An exposed phenylalanine on a helix is the landmark of this site on an HMA domain-containing protein from an unclassified Pseudoalteromonas. Beside it lie an acidic loop and the edge of a β-strand. The binder is a 120-residue nanobody, numbered sequentially rather than by an antibody scheme. All structures and binding effects described here are computational predictions, not measurements.

Target sequence: MMKFNVANMSCDHCTAAIAKSLFALDEDAKLTFDVAHSSVSIESKLSVEEVTAAIKEAGYDASEAKVSCCSPSNSCH

Starting nanobody: QVQLQESGGGLVQAGGSLRLSCAASGSLSGMLLVGWYRQAPGKEREQVAGISIIGRTRYADSVKGRFTISRDNDTVYLQMNSLKPEDTAVYYCAASLSYTRNFAFPNAYWGQGTQVTVSS

A model of the two together, with the target as the first chain:
Amino acid sequence: MMKFNVANMSCDHCTAAIAKSLFALDEDAKLTFDVAHSSVSIESKLSVEEVTAAIKEAGYDASEAKVSCCSPSNSCH
Amino acid sequence: QVQLQESGGGLVQAGGSLRLSCAASGSLSGMLLVGWYRQAPGKEREQVAGISIIGRTRYADSVKGRFTISRDNDTVYLQMNSLKPEDTAVYYCAASLSYTRNFAFPNAYWGQGTQVTVSS
């Protein structure tokens, strides 16, 4: 499972555009949007690079977030 | 927060048609999965139909060929044709920011329900 932080994900059209871009590449993807935290969780055959590119094609900048905020690196994104 | 309101229910004779509508207080355009459930007296709530943001649909076997789900930016519809007495139930609209291929609705927003009664 991949989780992404998505810049400027503040409106209804953002989730629609991102979802449609991802479904064009993997129609079987599992998606969960969290608009309040500007994030999307993705379970897919696509790589992190492919998902990042798909979100960028939808018009949004994205970076992968850690699935666990309490990793040994102490990074929470 | 999304609030959903169903309309279009009522009393209809067997063989008749009804069109249900579900409107959101905000917008449905960002919901990955929207659909309809129903609950008859003494039975568990069951999924009737779902439609994804890209137009993929799923129907319960008991309604295939008779019911059609559709959506636009602010509303989801359920066209119910060839109605039978066993279709009598409270029909609920549901919407989710999650999508899976099995059309599960985790953490869905729910409407309050609209009664559909089909008389013989």
């Amino acid at each position: 499972m991949m989780k992404f932080n998505v810049a400027n994900m503040s409106c209804d059209h953002c989730t629609a555009a991102i979802a449609k871009s991802l479904f064009a590449l993997d129609e079987d993807a599992k998606l969960t949007f969290d608009v309040a935290h500007s994030s999307v969780s993705i379970e897919s055959k696509l790589s992190v690079e492919e998902v990042t590119a798909a979100i960028k094609e939808a018009g949004y900048d994205a970076s992968e977030a850690k699935v666990s905020c309490c990793s040994p690196s102490n990074s929470c994104h | 927060q999304v609030q959903l309101q169903e309309s279009g229910g009522g009393l209809v004779q067997a063989g008749g048609s009804l069109r249900l509508s579900c409107a959101a207080s905000g917008s449905l355009s960002g919901m990955l999965l929207v659909g309809w459930y129903r609950q008859a007296p003494g039975k568990e709530r069951e999924q009737v139909a779902g439609i994804s943001i890209i137009g993929r649909t799923r129907y319960a076997d008991s309604v295939k060929g008779r019911f059609t789900i559709s959506r636009d930016n602010d509303t989801v519809y359920l066209q119910m044709n060839s109605l039978k007495p066993e279709d009598t139930a409270v029909y609920y609209c549901a919407a989710s920011l999650s999508y899976t291929r099995n059309f599960a609705f985790p953490n869905a927003y729910w409407g309050q329900g609209t009664q559909v009664t089909v008389s013989s």

At the start, the nanobody's CDR1 meets the target's helix and strand, CDR2 covers that phenylalanine, Phe23, and the acidic Glu27 and Asp28, and CDR3 runs along the strand. Every substitution is in the nanobody, and each candidate is compared with the working design, the best so far.

The first candidate changes serine 98 to glycine and tyrosine 99 to leucine in CDR3. Ser98 hydrogen-bonds to the target's Thr32, while Tyr99 rests on Phe23 and pairs backbones with Leu31. Predicted affinity decreases sharply, and no reliable pose emerges. A more flexible backbone and the missing ring may both loosen the strand pairing.

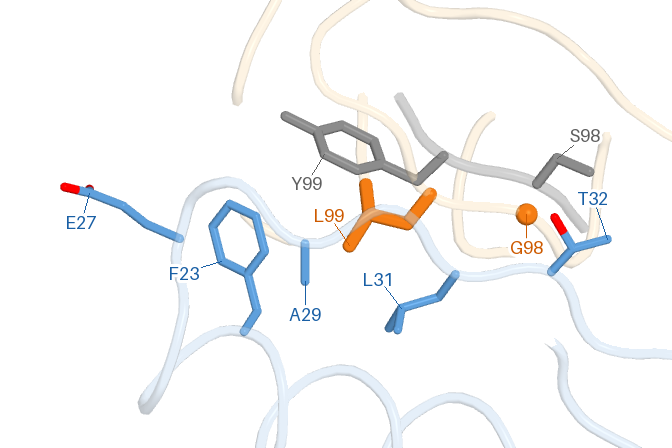
Serine 98 to glycine and tyrosine 99 to leucine near target Phe23, Leu31 and Thr32, with old side chains gray, new ones orange and target residues blue. Only one of the repeated predictions is pictured each time, with dashes for its possible hydrogen bonds; the text follows the consensus of the predictions, so the two can differ.

In CDR2, isoleucine 53 to alanine comes with arginine 56 to serine. Ile53 lies against the target's Ala16 and Phe23, and Arg56 forms salt bridges with Glu27 and Asp28. The pair is predicted to impair binding. The pose is uncertain, but these short side chains probably give up both hydrophobic cover and charge pairing.

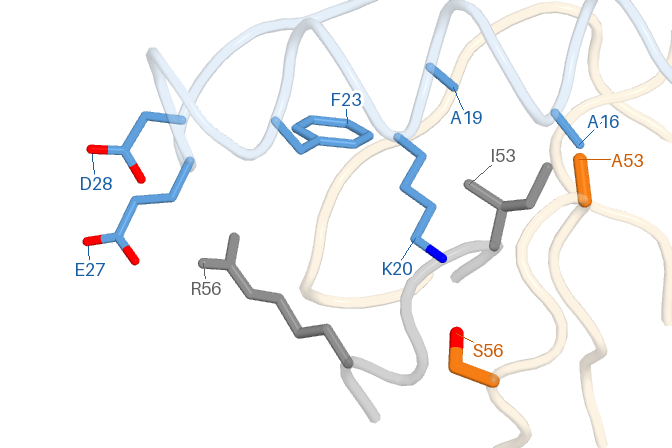
Isoleucine 53 to alanine and arginine 56 to serine, with target Ala16, Phe23, Glu27 and Asp28.

Leucine 32 to threonine is tried with arginine 101 to histidine. Leu32, in CDR1, nestles among the target's Ala19, Leu31 and Phe33, and Arg101, in CDR3, pairs with Asp28. This is expected to hurt badly, leaving no dependable pose. Threonine is small and polar for that hydrophobic patch, and mostly neutral histidine is likely a poor partner for aspartate.

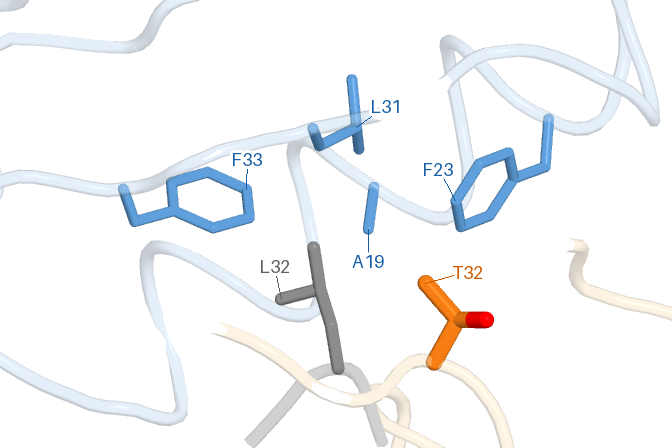
Leucine 32 to threonine beside target Ala19, Leu31 and Phe33.

Next come serine 29 to tyrosine in CDR1 and isoleucine 54 to histidine in CDR2. Ser29 only grazes the target's Asp12, His13 and Ala16, while Ile54 contacts Lys20 and Phe23. Predicted affinity increases greatly, and this becomes the working design. Tyr29 lies against His13 and Ala16. His54 touches Phe23 and Glu27 and hydrogen-bonds to the Glu27 backbone, while the nanobody's Ile53 picks up Lys20. Broader helix coverage and the added hydrogen bond could each contribute.

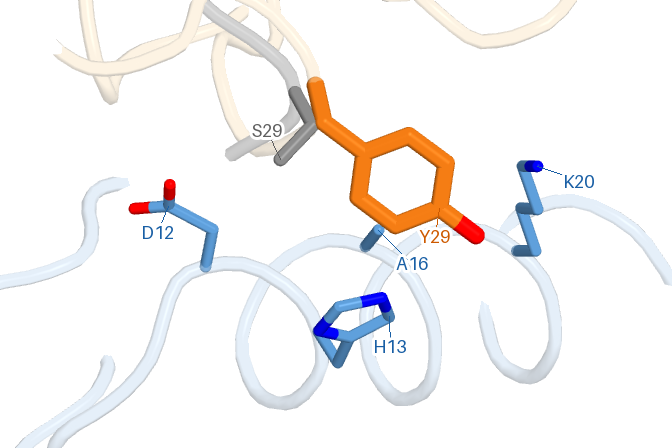
Serine 29 to tyrosine beside target Asp12, His13 and Ala16.

Tyrosine 29 to histidine and tyrosine 99 to tryptophan exchange the rings that sit on the target's His13 and Ala16 and on Phe23, respectively. The candidate is predicted to impair binding severely. It has no trustworthy pose, though tryptophan may be too bulky to fit while the backbones stay paired.

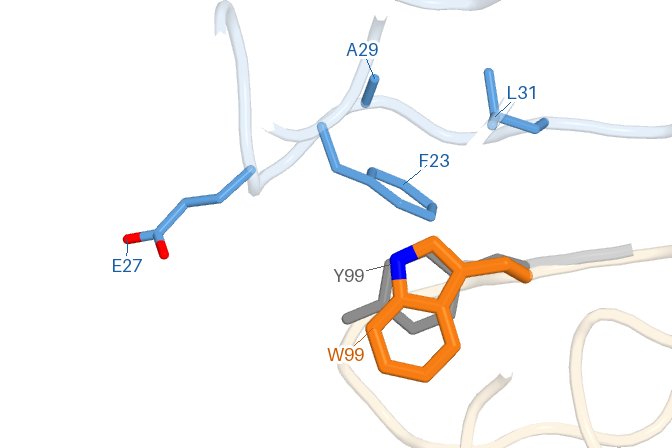
Tyrosine 99 to tryptophan near target Phe23 and Leu31.

Another candidate combines tyrosine 29 to arginine with leucine 97 to alanine. Tyr29 covers the target's helix, and Leu97, in CDR3, shares a backbone hydrogen bond with Phe33. Predicted affinity decreases steeply, with no convincing pose. Alanine could make the same bond, so the cause may lie in lost side-chain support or in the arginine.

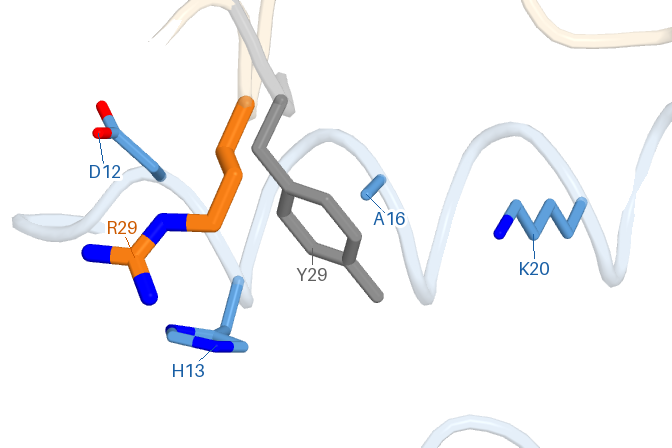
Tyrosine 29 to arginine, laid onto the earlier pose near target His13 and Ala16.

Arginine 56 to serine returns alongside threonine 100 to tyrosine. Arg56 holds the target's acidic loop, and Thr100, in CDR3, leans on Lys30. Together they are expected to hurt considerably. Tyr100 still meets Lys30, but Ser56 makes no lasting contact. The nanobody's Ile53 also leaves Lys20 and Phe23, and His54 loses its hydrogen bond, suggesting that the arginine helps hold CDR2 in place.

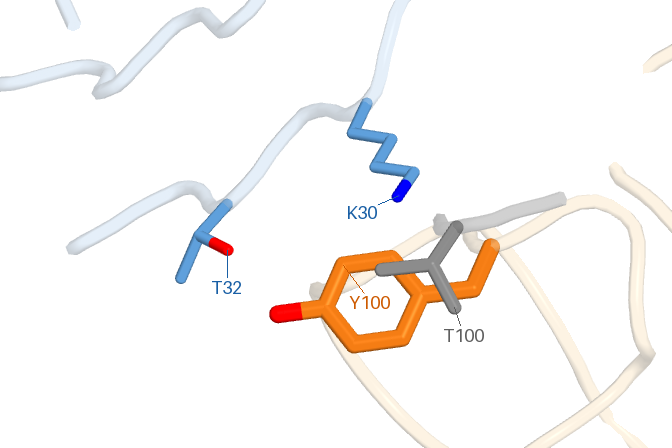
Threonine 100 to tyrosine beside target Lys30 and Thr32.

Within CDR1, tyrosine 29 to alanine accompanies leucine 32 to isoleucine. The old residues contact the target's His13 and Ala16, and its Ala19, Leu31 and Phe33, respectively. A large decrease in predicted affinity follows, and the pose is unresolved. Alanine offers little surface, and isoleucine, which branches close to the backbone, may fit the patch less well than leucine.

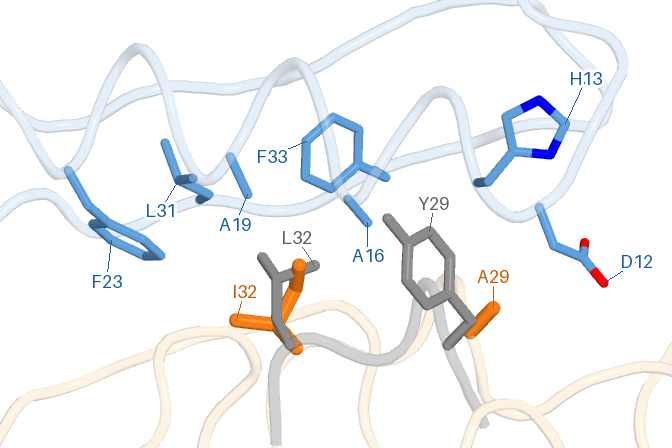
Tyrosine 29 to alanine and leucine 32 to isoleucine, with target His13, Ala16, Ala19, Leu31 and Phe33.

Leucine 32 to methionine alters that same hydrophobic contact, while serine 98 to isoleucine replaces the hydroxyl bonded to the target's Thr32. This is predicted to impair binding heavily. No reliable pose is available to explain it, although the patch may demand leucine's shape as well as its hydrophobicity.

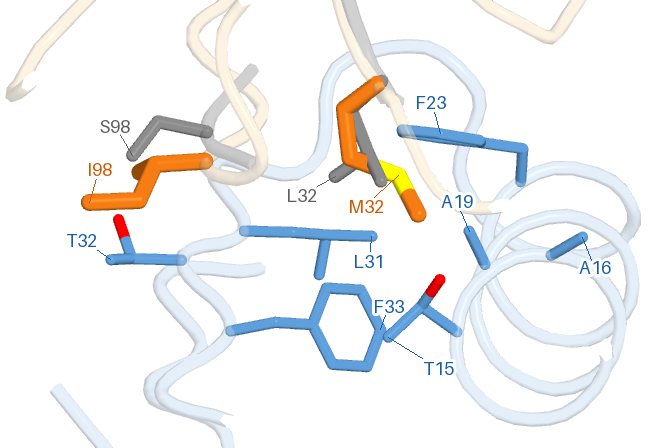
Leucine 32 to methionine and serine 98 to isoleucine, laid onto the earlier pose near target Ala19, Leu31, Thr32 and Phe33.

Leucine 97 to valine and tyrosine 99 to glycine affect the residues whose backbones pair with the target's Phe33 and Leu31. Predicted affinity decreases drastically, and the nanobody finds no settled placement. Glycine leaves nothing to cover Phe23 and probably makes the paired segment floppier.

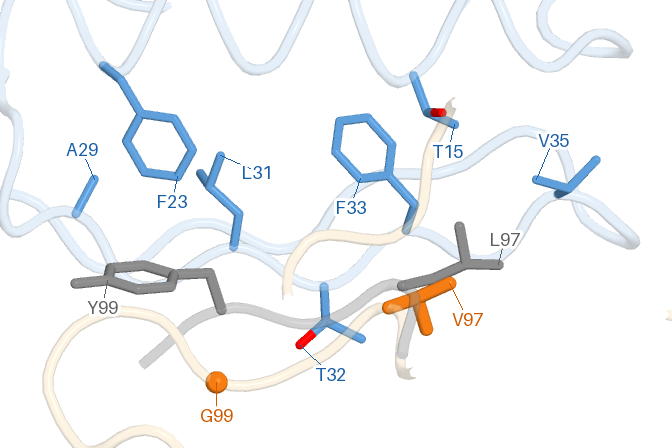
Leucine 97 to valine and tyrosine 99 to glycine, laid onto the earlier pose near target Phe23, Leu31 and Phe33.

Tyrosine 29 to serine is paired with serine 98 to glutamate. Tyr29 sits on the target's helix and Ser98 bonds to Thr32. The combination is expected to hurt greatly. With the pose in doubt, one can only suspect reduced helix contact or the cost of crowding a charge against the strand.

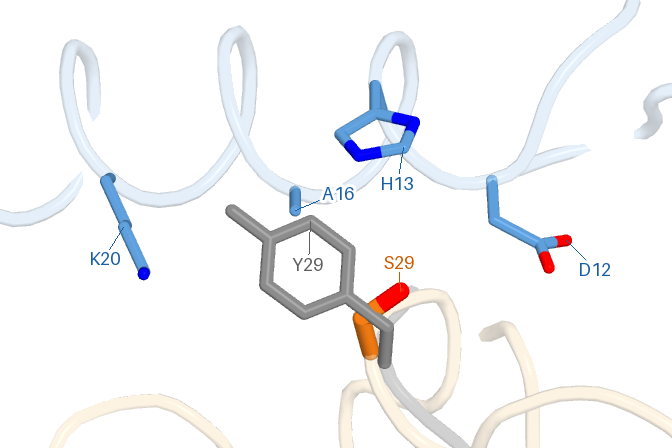
Tyrosine 29 to serine, laid onto the earlier pose near target His13 and Ala16.

In CDR3, serine 96 to threonine joins threonine 100 to aspartate. Ser96 has no regular target contact, and Thr100 touches the target's Lys30. The pair is predicted to improve binding, and both enter the working design. Thr96 stays off the target, and Asp100 lies against Lys30 without a salt bridge. General charge attraction or a steadier loop is plausible, but the contacts do not explain the gain.

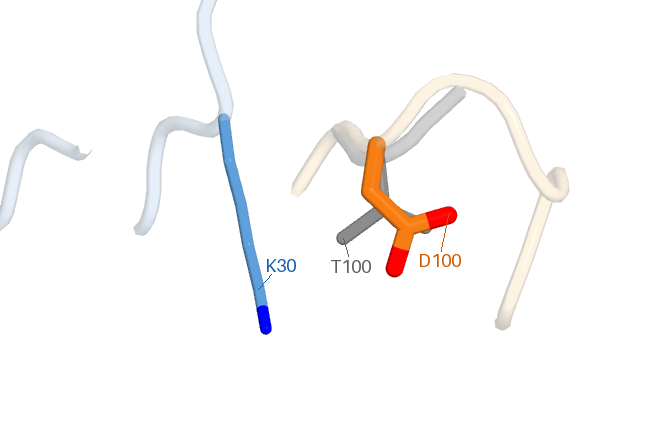
Threonine 100 to aspartate beside target Lys30.

Tyrosine 29 to serine now comes with arginine 56 to lysine. Tyr29 at this point spans the target's Asp12, His13 and Ala16, and Arg56 bridges Glu27 and Asp28. Predicted affinity is essentially unchanged, and the working design stays. Ser29 hydrogen-bonds to His13, and Lys56 keeps the salt bridge to Glu27 alone. A positive charge may be enough at 56, and the ring at 29 seems dispensable in this combination.

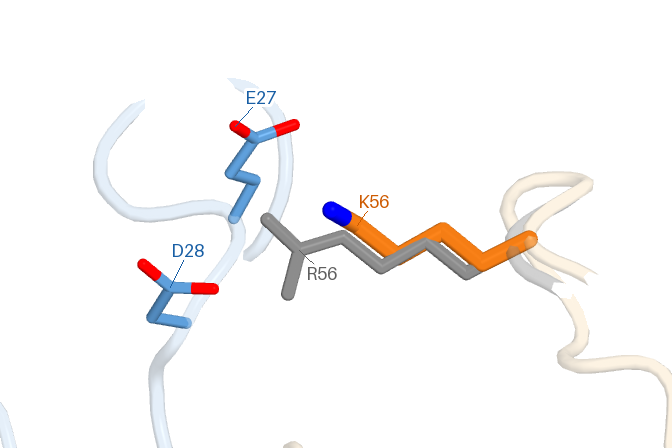
Arginine 56 to lysine beside target Glu27 and Asp28.

Tyrosine 29 to phenylalanine and tyrosine 99 to lysine change the residues on the target's Asp12, His13 and Ala16 and on Phe23. The expected effect is to hurt severely, and no credible pose results. Phenylalanine drops only a hydroxyl, so the likelier cause is lysine, which trades a ring for a charge near Phe23.

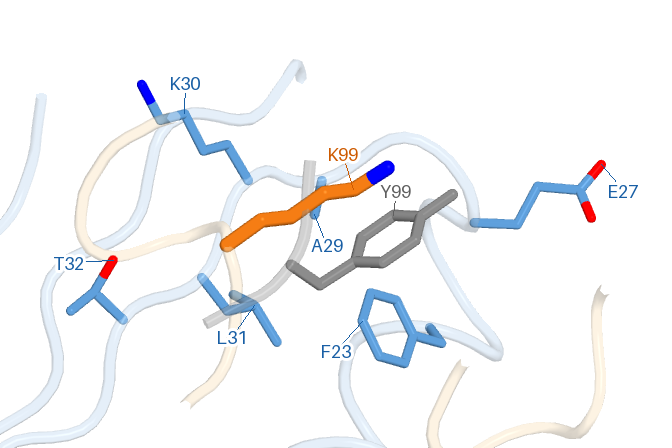
Tyrosine 99 to lysine, laid onto the earlier pose near target Phe23 and Leu31.

A further candidate takes tyrosine 29 to serine and aspartate 100 to tyrosine, at the contacts with the target's helix and Lys30. Predicted affinity decreases. Ser29 just brushes Ala16, while Tyr100 touches Lys30 and hydrogen-bonds to Thr32. The nanobody's Arg101 gains a salt bridge to Asp28, but Arg56 loses its bond to the Glu27 backbone. The new contacts apparently do not repay the lost helix cover and negative charge.

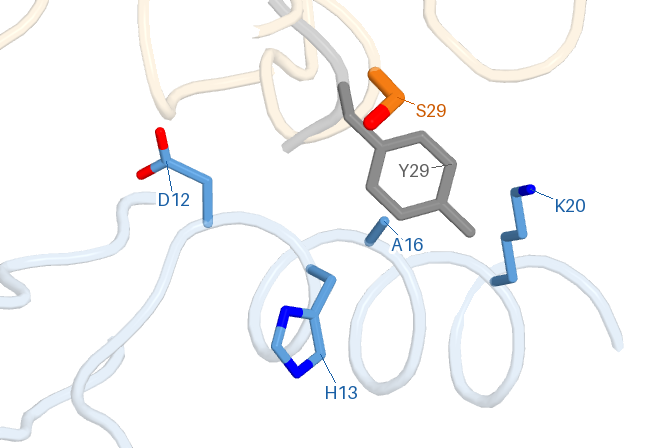
Tyrosine 29 to serine near target His13 and Ala16.

Serine 98 to valine is combined with proline 106 to glutamate in CDR3. Ser98 hydrogen-bonds to the target's Thr32, whereas Pro106 makes no consistent contact. Predicted affinity increases, and both substitutions are carried forward. Val98 packs against Thr32, and Glu106 forms a salt bridge with Lys30. The nanobody's Asp100 leaves Lys30 and Ile53 leaves Lys20, while Arg101 gains contact with Asp28. Valine's preference for strands and the new charge pair may both help.

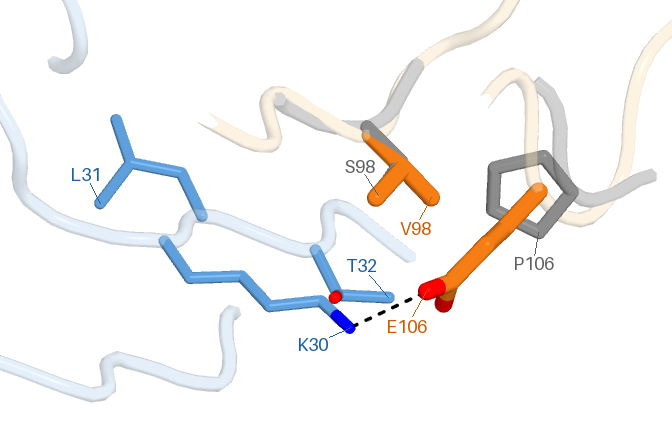
Serine 98 to valine and proline 106 to glutamate beside target Lys30 and Thr32.

Tyrosine 29 to serine is then tested with valine 98 to glutamate, replacing the ring on the target's helix and the side chain against Thr32. This is predicted to impair binding substantially. Ser29 skims the helix, and Glu98 still touches Thr32, but the nanobody's Ser27 loses its hydrogen bond to Asp12 and Glu106 its salt bridge to Lys30. Since serine at 29 is tolerated alongside Lys56, the glutamate probably bears much of the cost.

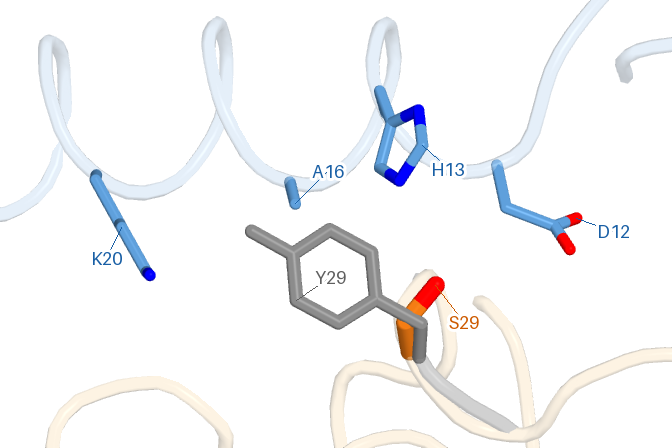
Tyrosine 29 to serine beside target Asp12, His13 and Ala16.

With tyrosine 29 to serine comes histidine 54 to leucine. Tyr29 covers the target's helix, and His54 touches Phe23 and bonds to the Glu27 backbone. These substitutions are expected to hurt. Ser29 hardly reaches the helix, and Leu54 keeps only Phe23, its side chain being unable to hydrogen-bond. The nanobody also loses the Ser27 bond to Asp12, the Leu32 contact with Ala19 and the Arg56 bridge to Asp28, suggesting looser seating of both loops.

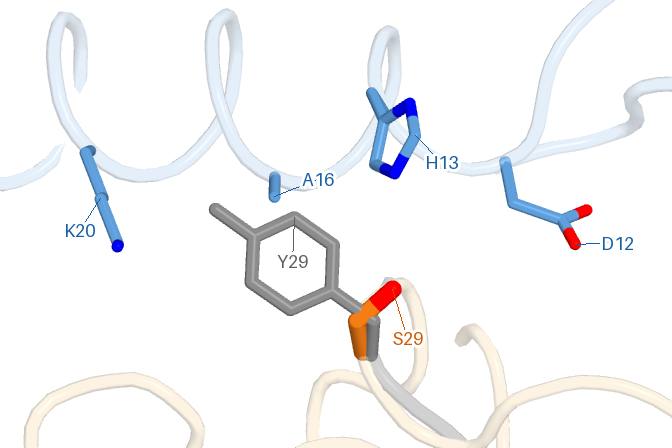
Tyrosine 29 to serine, with target Asp12, His13, Ala16 and Lys20.

Serine 27 to aspartate in CDR1 accompanies isoleucine 53 to tryptophan. Ser27 hydrogen-bonds to the target's Asp12, and Ile53 sits on Ala16 and Phe23. Predicted affinity decreases by a wide margin. Asp27 brings a like charge close to Asp12. Trp53 spreads over Ala19, Lys20 and Phe23, while the nanobody's Leu32 loses Ala19, and His54 and Arg56 lose their bonds to the Glu27 backbone. Repulsion and crowding are both likely.

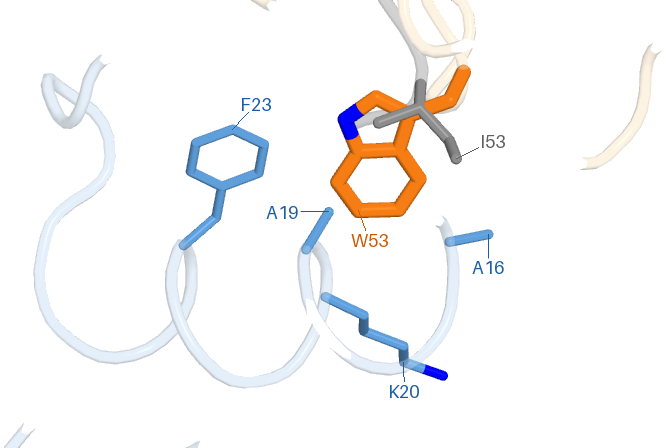
Isoleucine 53 to tryptophan against target Ala16, Ala19, Lys20 and Phe23.

The best design overall carries Tyr29, His54, Thr96, Val98, Asp100 and Glu106. Its predicted affinity is far above that of the starting nanobody, and its interface is modelled with confidence.

Final nanobody: QVQLQESGGGLVQAGGSLRLSCAASGSLYGMLLVGWYRQAPGKEREQVAGISIHGRTRYADSVKGRFTISRDNDTVYLQMNSLKPEDTAVYYCAATLVYDRNFAFENAYWGQGTQVTVSS

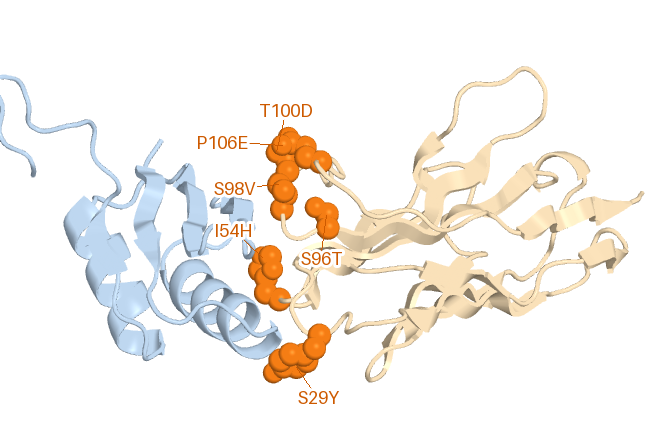
The final complex, with the target pale blue, the nanobody pale orange and side chains that differ from the start as orange spheres.

Because substitutions come in pairs, preferences at single positions remain inferences. The predictions favor a closely fitted hydrophobic center: nanobody Leu32 against the target's Ala19, Leu31 and Phe33, with Ile53 and Tyr99 on Phe23. Leu97 and Tyr99 pair backbones with the target's strand, and a small, uncharged valine at 98 suits Thr32. Every candidate that replaces residue 32, 53, 97 or 99 has lower predicted affinity.

Around this center, the predictions favor complementary polar groups. The target's acidic loop suits His54 for its backbone and positive side chains at nanobody positions 56 and 101. Its Lys30 suits nearby acids, with Glu106 making the salt bridge. On the helix, nanobody Ser27 bonds to Asp12, and tyrosine at 29 adds cover, though it is not always needed. They disfavor an acid at 27 or 98, serine at 56, and either tryptophan or alanine at 53.